The target is RelE, the toxin of a bacterial addiction module: MVKNIKIYQEKDGYVPLLDWMDKLPVKVQDKCIEKIERLSVYGNQLRRPHCDYLEEGIWELRIQHQRVNYRILYFFHGNQVVILSHGLKKTKTVPKKEIKKAIERRDRYIQDPKSHTYKE

The starting binder is a nanobody: QVQLVESGGGMVQPGGSLRLSCAASGFNFRLYAMSWVRRAPGKGPEWVSTISGLRGSTSYADSVKGRFTISRDNAKNTLYLQMNSLKPEDTALYYCARNGSWSPHGTISHWGQGTQVTVSS

Folding the sequences together gives this model.
């Protein structure tokens, strides 16, 4: 079932995903959009190697380009997928600091979704 | 399946205005940059305007800047082109197009059938 993608926004207007994507090469942007669209189509049916579970309801979406690994953190909220983070560039695992940040953003989102959803 | 359906073309006098619409379906519209491209009789395609995905930043060809305005309504999956101060050289078949990414700098991946705009006295 197709899921709505929601994009997390801080109350001050900062949008982690969008601010990061603006700085990427076009080919990387294309891969990120393809992966996000696949996530919207498959939702919780999406499997490795496209995504993996991290902890406390936080998932990672995996994008690779020319040996550079990117991770986008998200969670499920009802019939929605909420993208919490910019892309995280690293060779192995998502740092615990970034997972903690995603958990804090999820908690803020759940408490007040309207204030933390990027509007078009 | 990606579908792009243009409407709003027609015949108008020089100096007139038209608003083109493009209904999009079969993809996550808000994630993609969208463009207008036109083809005048006997000529190749000419890029007119692009609006980025998600943030909606806009760009225009020099020949239309200040006269045309691209916009989108992501809730209705619709792309628009407001055309003011029309000139005979704006006569063309206008295509709605989807870029390959949310970035306005990418190539066009899908095209509609086009809507005819004719500017003549």
């Amino acid at each position: 079932m197709v899921k709505n993608i929601k994009i997390y926004q801080e109350k001050d207007g900062y949008v982690p995903l969008l601010d990061w994507m603006d700085k990427l090469p076009v080919k990387v942007q294309d891969k990120c959009i393809e992966k996000i669209e696949r996530l919207s189509v498959y939702g919780n049916q999406l499997r490795r190697p496209h995504c993996d579970y991290l902890e406390e309801g936080i998932w990672e979406l995996r994008i690779q380009h020319q040996r550079v690994n990117y991770r986008i953190l998200y969670f499920f909220h009802g019939n929605q997928v909420v993208i919490l983070s910019h892309g995280l560039k690293k060779t192995k695992t998502v740092p615990k600091k970034e997972i903690k940040k995603a958990i804090e953003r999820r908690d803020r989102y759940i408490q007040d979704p309207k204030s933390h959803t990027y509007k078009e | 399946q990606v579908q792009l359906v243009e409407s709003g073309g027609g015949m108008v006098q020089p100096g007139g205005s038209l608003r083109l619409s493009c209904a999009a379906s079969g993809f996550n519209f808000r994630l993609y940059a969208m463009s207008w491209v036109r083809r005048a009789p006997g000529k190749g395609p000419e890029w007119v305007s692009t609006i980025s995905g998600l943030r909606g930043s806009t760009s225009y060809a020099d020949s239309v800047k200040g006269r045309f305005t691209i916009s989108r309504d992501n809730a209705k999956n619709t792309l628009y082109l407001q055309m003011n101060s029309l000139k005979p050289e704006d006569t063309a078949l206008y295509y709605c197009a989807r870029n390959g990414s949310w970035s306005p700098h990418g190539t066009i991946s899908h095209w509609g059938q086009g809507t005819q705009v004719t500017v003549s006295s």

The site on RelE is mostly helical, with hydrophobic residues (Leu18, Met21, Ile33, Ile36) among acidic ones (Asp19, Asp22, Asp30, Glu37). A strand adds Ile5 to Ile7, and a loop adds Tyr118 and Glu120. The starting nanobody has no reliable position on the target.

Every structure and outcome here comes from computer prediction, with nothing measured in an assay. Residues are numbered sequentially, not by an antibody scheme. Each step changes the best design so far, called the reference.

## Step 1: Position 28

Threonine in place of Asn28, in the binder's CDR1 loop, has essentially no predicted effect on binding. Both side chains are small and polar, and neither design docks clearly enough to compare contacts. The start remains the reference.

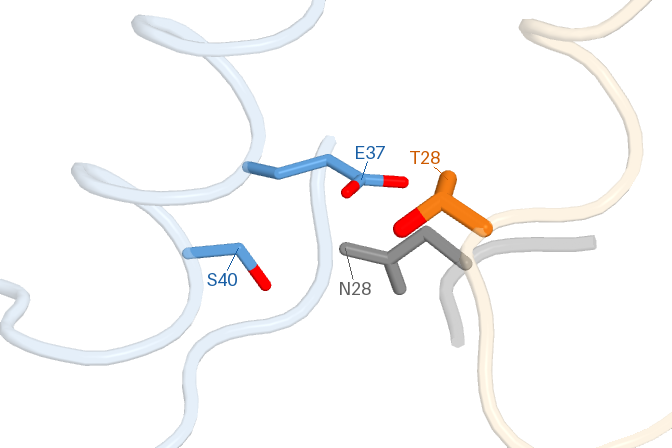
Threonine (orange) in place of Asn28 (gray), with RelE's Glu37 and Ser40 (blue). Here and below, any dashes link polar atoms that lie close in one sampled model; a bond that most other predictions lack is treated as absent in the text.

## Step 2: Positions 28 and 55

With tyrosine in place of Asn28 and isoleucine in place of Arg55 in CDR2, RelE is expected to find the binder a looser partner. The pair adds hydrophobic surface and removes a positive charge, but without a dependable pose the cause is unclear. Neither is kept.

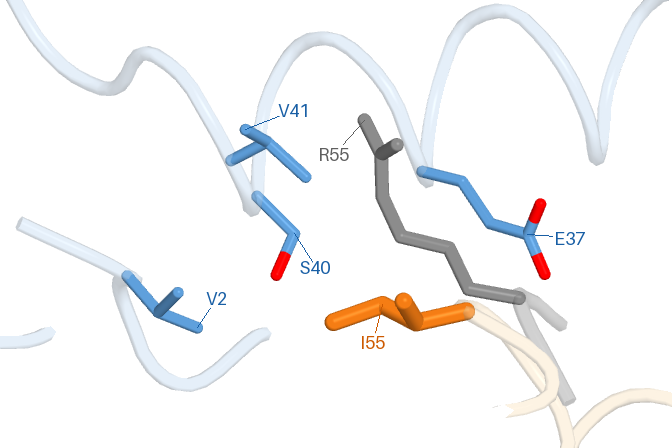
Isoleucine in place of Arg55, the old binder laid onto the new pose, with RelE's Val2, Glu37, Ser40 and Val41.

## Step 3: Position 103

With leucine in place of Ser103 in CDR3, the binder is predicted to underperform the reference. A small hydroxyl gives way to a branched hydrocarbon, and again there are no trustworthy contacts to explain the result. Serine stays.

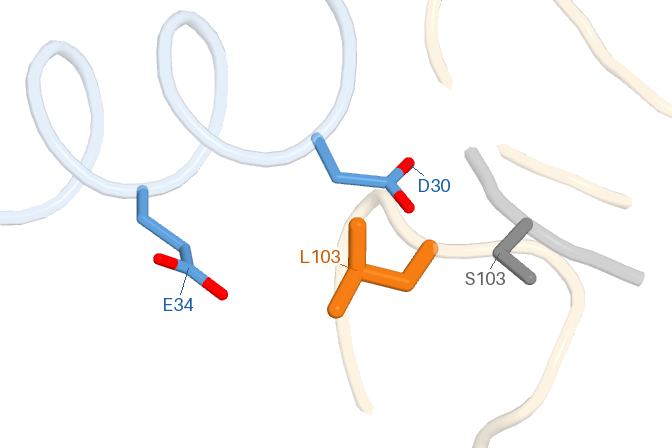
Leucine in place of Ser103, the old binder laid onto the new pose, with RelE's Asp30 and Glu34.

## Step 4: Positions 54 and 102

Together, phenylalanine in place of Leu54 in CDR2 and tyrosine in place of Trp102 in CDR3 are predicted to benefit binding. The nanobody now takes a definite position. Its Phe54 rests against RelE's Ile7, Leu18 and Tyr118, a hydrophobic patch suited to an aromatic ring.

The binder's Tyr102 lies against the target's Met21, Asp22, Gln29 and Ile33, hydrogen bonding to the Asp22 side chain and the backbone of Met21 and Asp22. A ring tipped with a hydroxyl seems to suit this mixed surface. Either change could drive the gain, and both enter the reference.

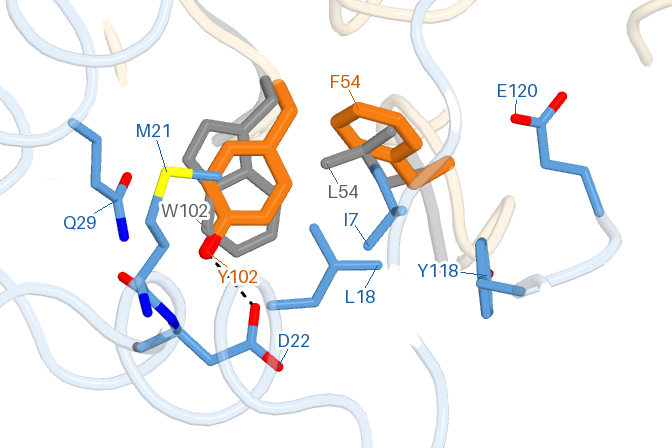
Tyrosine in place of Trp102 and phenylalanine in place of Leu54, with RelE's Ile7, Leu18, Met21, Asp22, Gln29 and Tyr118.

## Step 5: Positions 28 and 99

The variant with threonine in place of Asn28 and leucine in place of Asn99 in CDR3 shows improved predicted binding. Thr28 keeps asparagine's hydrogen bonds, one from its backbone to RelE's Glu37 and one to Ser40, and adds packing against Glu37. Position 99 has no steady target contact before or after.

Elsewhere, the binder's Phe54 reaches RelE's Ile33 and Tyr102 gains a hydrogen bond to RelE's Gln29, while the Ser101 backbone loses one to RelE's Asp30. Threonine alone was neutral in step 1, so it may help only in this pose, or Leu99 may reshape CDR3. Both carry forward.

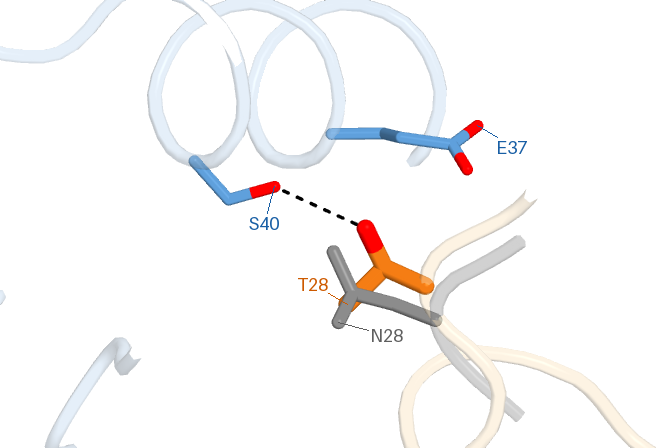
Threonine in place of Asn28, with RelE's Glu37 and Ser40.

## Step 6: Positions 28 and 54

With glutamate in place of Thr28 and leucine in place of Phe54, computed binding is on par with the reference. Glu28 keeps the backbone bond to RelE's Glu37 and trades the hydrogen bond to Ser40 for packing. Leu54 only grazes the target's hydrophobic patch. That leucine is tolerated hints that Tyr102 mattered more in step 4, though Glu28 clouds the comparison. The reference stands.

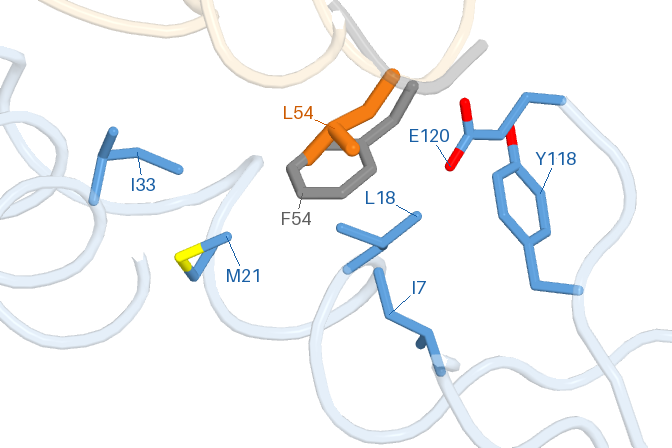
Leucine in place of Phe54, with RelE's Ile7, Leu18, Ile33 and Tyr118.

## Step 7: Positions 54 and 103

Glutamine in place of Phe54, with tyrosine in place of Ser103, is strongly unfavorable in the prediction. The binder loses its defined pose. Polar glutamine is probably a poor match for RelE's Ile7, Leu18 and Ile33, and tyrosine may crowd a spot where serine only brushes RelE's Gln29. Both are dropped.

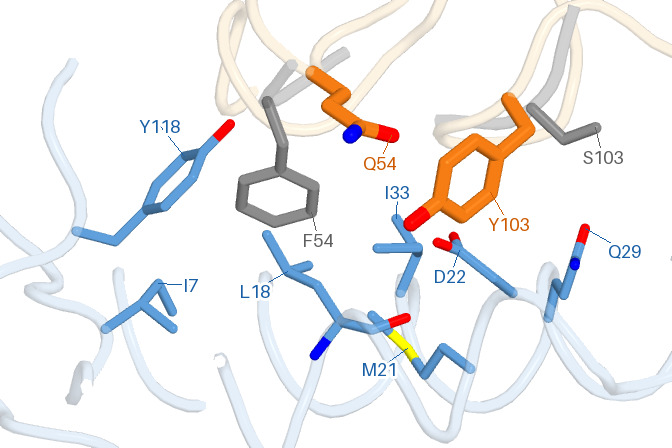
Glutamine in place of Phe54 and tyrosine in place of Ser103, laid onto the earlier pose, with RelE's Ile7, Leu18, Gln29 and Ile33.

## Step 8: Positions 55 and 103

Given valine in place of Arg55 and glycine in place of Ser103, the binder is expected to be a far looser partner. In the reference, Arg55 forms salt bridges with RelE's Asp19 and Asp22. Valine cannot make these, and glycine may leave CDR3 too flexible. The variant has no reliable pose and is set aside.

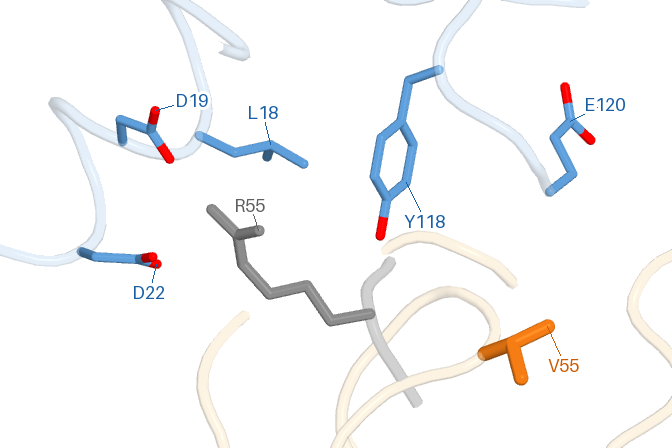
Valine in place of Arg55, laid onto the earlier pose, with RelE's Leu18, Asp19, Asp22 and Tyr118.

## Step 9: Positions 27 and 32

With asparagine in place of Phe27 and glutamine in place of Tyr32, both in CDR1, the binder is predicted to fall far short of the reference. Its placement becomes uncertain. Tyr32 had packed against RelE's Ile33 and Glu37 and hydrogen bonded to the latter, a double role glutamine may not fill. Phe27 hardly meets the target but could support the loop. Neither change is kept.

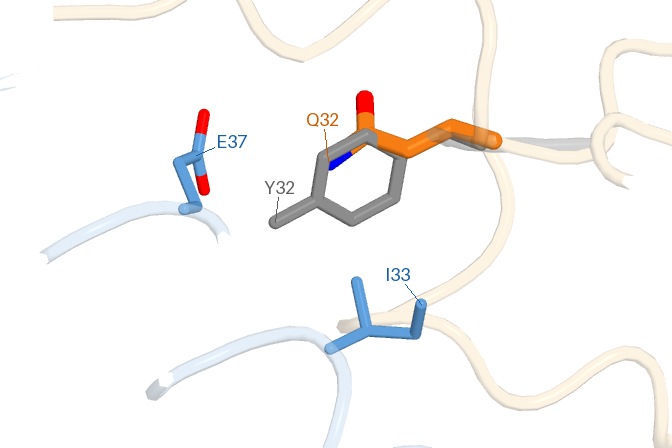
Glutamine in place of Tyr32, laid onto the earlier pose, with RelE's Ile33 and Glu37.

## Step 10: Position 100

Lysine in place of Gly100 in CDR3 is predicted to benefit binding. Glycine only skims RelE's Asp30, whereas lysine's long side chain packs against it. The opposite charges may also help, although no salt bridge is modelled. This single change earns the credit and joins the reference.

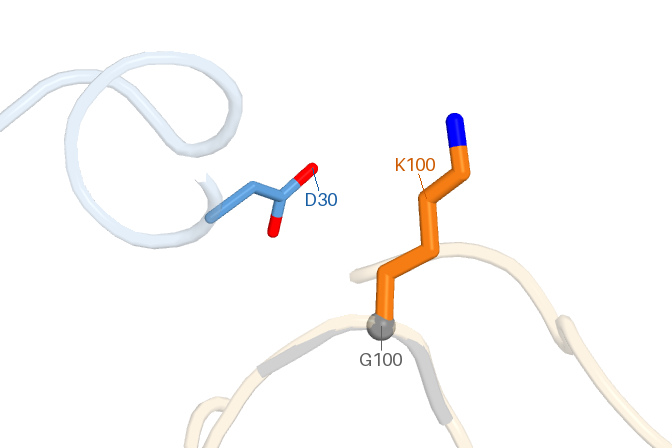
Lysine in place of Gly100, with RelE's Asp30.

## Step 11: Position 101

The variant with tyrosine in place of Ser101 in CDR3 shows severely impaired predicted binding. Serine sits against RelE's Asp30, and with tyrosine no clear pose emerges. The space is plausibly too tight for a ring, so serine stays.

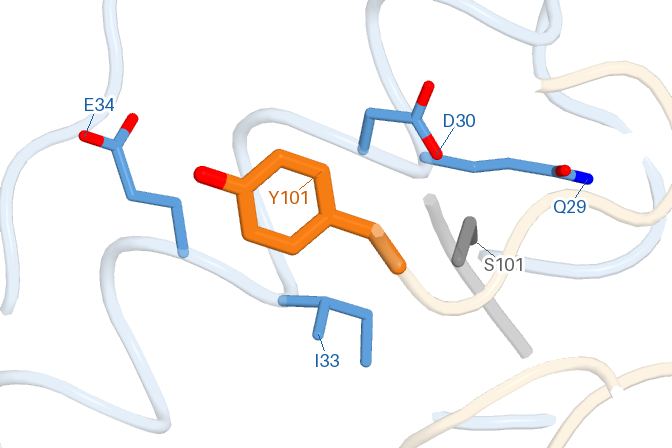
Tyrosine in place of Ser101, with RelE's Gln29, Asp30, Ile33 and Glu34.

## Step 12: Positions 32 and 102

With leucine in place of Tyr32 and phenylalanine in place of Tyr102, computed binding is far worse than the reference's. The docking is no longer dependable. Each change removes a hydroxyl, likely costing hydrogen bonds: from position 32 to RelE's Glu37, and from position 102 to RelE's Met21, Asp22 and Gln29. Their effects cannot be separated, and both are discarded.

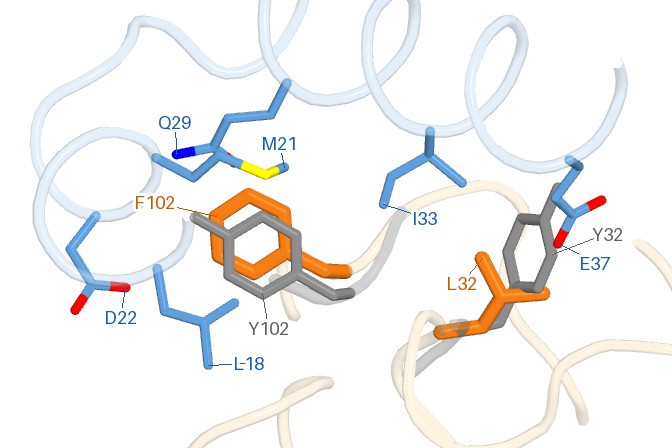
Phenylalanine in place of Tyr102 and leucine in place of Tyr32, with RelE's Met21, Asp22, Gln29, Ile33 and Glu37.

## Step 13: Positions 28 and 30

Arginine in place of Thr28, with lysine in place of Arg30 in CDR1, is computed to be unfavorable. Arg28 keeps most of threonine's contacts but lacks its side-chain hydrogen bond to RelE's Glu37. Lys30 still bonds to the backbone of RelE's Ile5 and now packs there, but loses arginine's salt bridge and packing with Glu120, perhaps through shorter reach. The binder's Leu31 also shifts from RelE's Ile36 to Ile5. The reference holds.

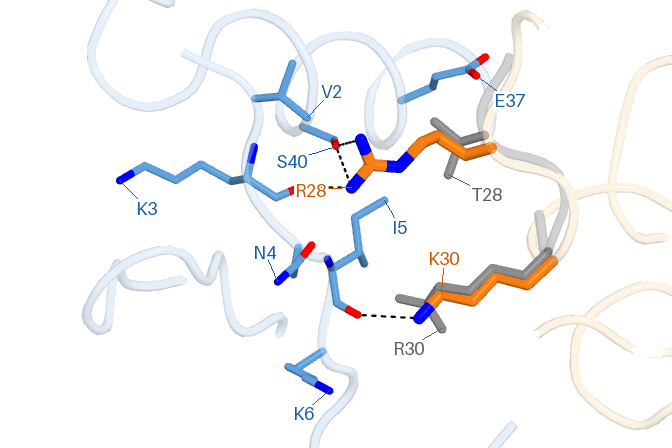
Arginine in place of Thr28 and lysine in place of Arg30, with RelE's Ile5, Lys6, Glu37 and Ser40.

## Step 14: Positions 103 and 105

With tyrosine in place of Ser103 and isoleucine in place of His105, RelE is expected to find the binder a much looser partner. The original CDR3 residues only brush the target's Gln29 and Val26, respectively, so lost contacts hardly explain why the pose becomes uncertain. Loop shape may be responsible. Neither change carries forward.

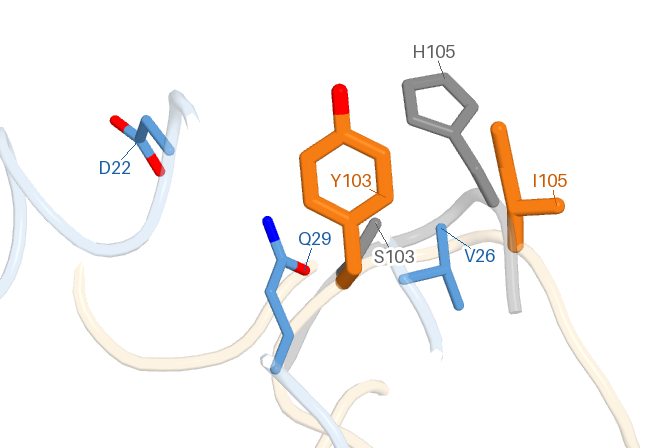
Tyrosine in place of Ser103 and isoleucine in place of His105, with RelE's Asp22, Val26 and Gln29.

## Step 15: Positions 31 and 106

Carrying isoleucine in place of Leu31 in CDR1 and tryptophan in place of Gly106 in CDR3, the binder is predicted to trail the reference badly. No convincing pose remains. Leu31 fits against RelE's Ile33, Ile36 and Glu37, where isoleucine's different branching may sit poorly. Gly106 lightly touches RelE's Val26 and may leave no room for tryptophan. Both changes are dropped.

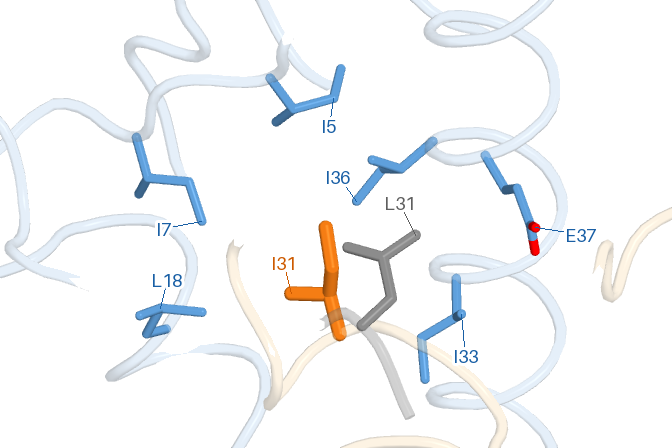
Isoleucine in place of Leu31, with RelE's Ile5, Ile33, Ile36 and Glu37.

## Step 16: Position 55

Serine in place of Arg55 is predicted to be detrimental to binding. The salt bridges to RelE's Asp19 and Asp22 vanish, leaving faint contact with its Glu120. The binder's Arg30 also ends up near the like-charged Lys6 of RelE, and Thr28 loses its bond to the target's Ser40. This isolated change suggests that a long, positive side chain matters here. Arginine stays.

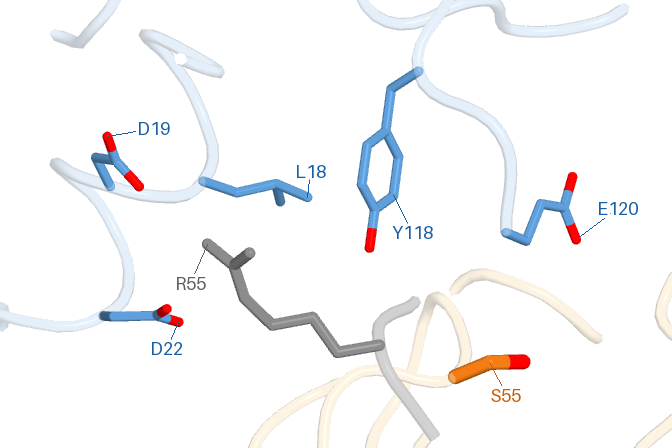
Serine in place of Arg55, with RelE's Asp19, Asp22 and Glu120.

## Step 17: Position 102

The variant with arginine in place of Tyr102 has greatly impaired predicted binding. Arginine still packs against RelE's Met21 and Ile33 and forms a salt bridge with Asp22, but tyrosine's hydrogen bonds to the target's backbone and Gln29 are gone. The binder's Phe54 also loses RelE's Ile33, while Ser103 gains packing against RelE's Val26. A charge pair apparently cannot replace that network, and tyrosine stays.

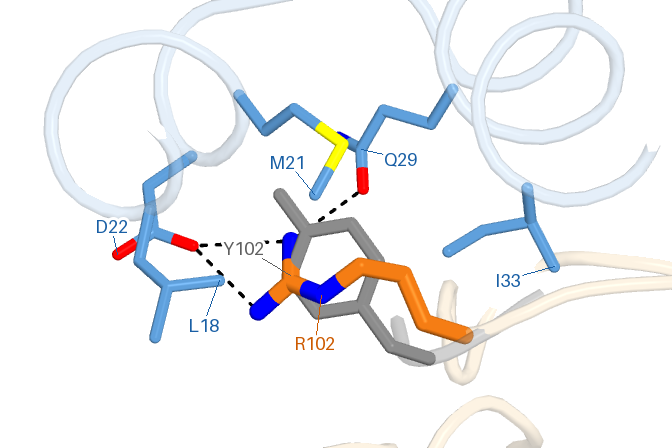
Arginine in place of Tyr102, with RelE's Met21, Asp22, Gln29 and Ile33.

## Step 18: Positions 54 and 100

With asparagine in place of Phe54 and leucine in place of Lys100, computed binding is far worse than the reference's. The binder cannot be placed reliably. Both changes look mismatched: a polar amide for RelE's hydrophobic Ile7, Leu18 and Ile33, and a hydrocarbon for its charged Asp30. Neither is kept.

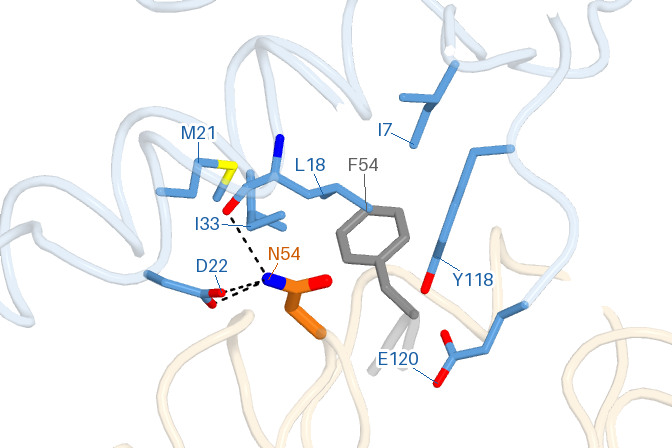
Asparagine in place of Phe54, with RelE's Ile7, Leu18, Met21 and Ile33.

## What RelE wants from a binder

The best design is the one from step 10: QVQLVESGGGMVQPGGSLRLSCAASGFTFRLYAMSWVRRAPGKGPEWVSTISGFRGSTSYADSVKGRFTISRDNAKNTLYLQMNSLKPEDTALYYCARLKSYSPHGTISHWGQGTQVTVSS

It differs from the start by Thr28, Phe54, Leu99, Lys100 and Tyr102. It is predicted to bind far better, with moderate confidence in the modelled interface.

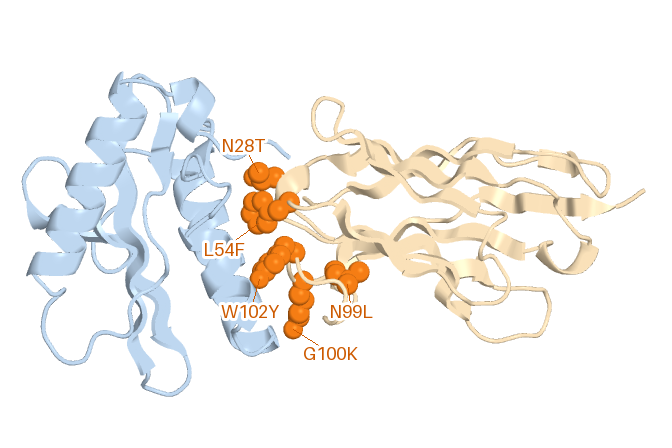
The final complex, with RelE in pale blue, the binder in pale orange and side chains that differ from the start as orange spheres.

The predictions favor hydrophobic packing around RelE's Ile33, supplied by the binder's Leu31 and Phe54, with leucine apparently tolerated at 54. They also favor tyrosines at binder positions 32 and 102, which both pack and hydrogen bond: the first with the target's Glu37, the second with its Met21, Asp22 and Gln29.

Around that core, they favor long, positive binder side chains facing RelE's acids: Arg30 at Glu120, Arg55 at Asp19 and Asp22, and Lys100 at Asp30. Binder position 28 seems more forgiving, perhaps because one of its bonds uses the backbone, while 101 appears to need a small residue.

The clearest things to avoid, each tested alone, are tyrosine at 101, arginine at 102 and serine at 55. Paired changes also argue, less directly, against polar amides at 54, replacing Tyr32 and adding bulk at 106. Every variant that replaces Ser103 fares worse in the predictions, so even a residue with little target contact may be worth keeping.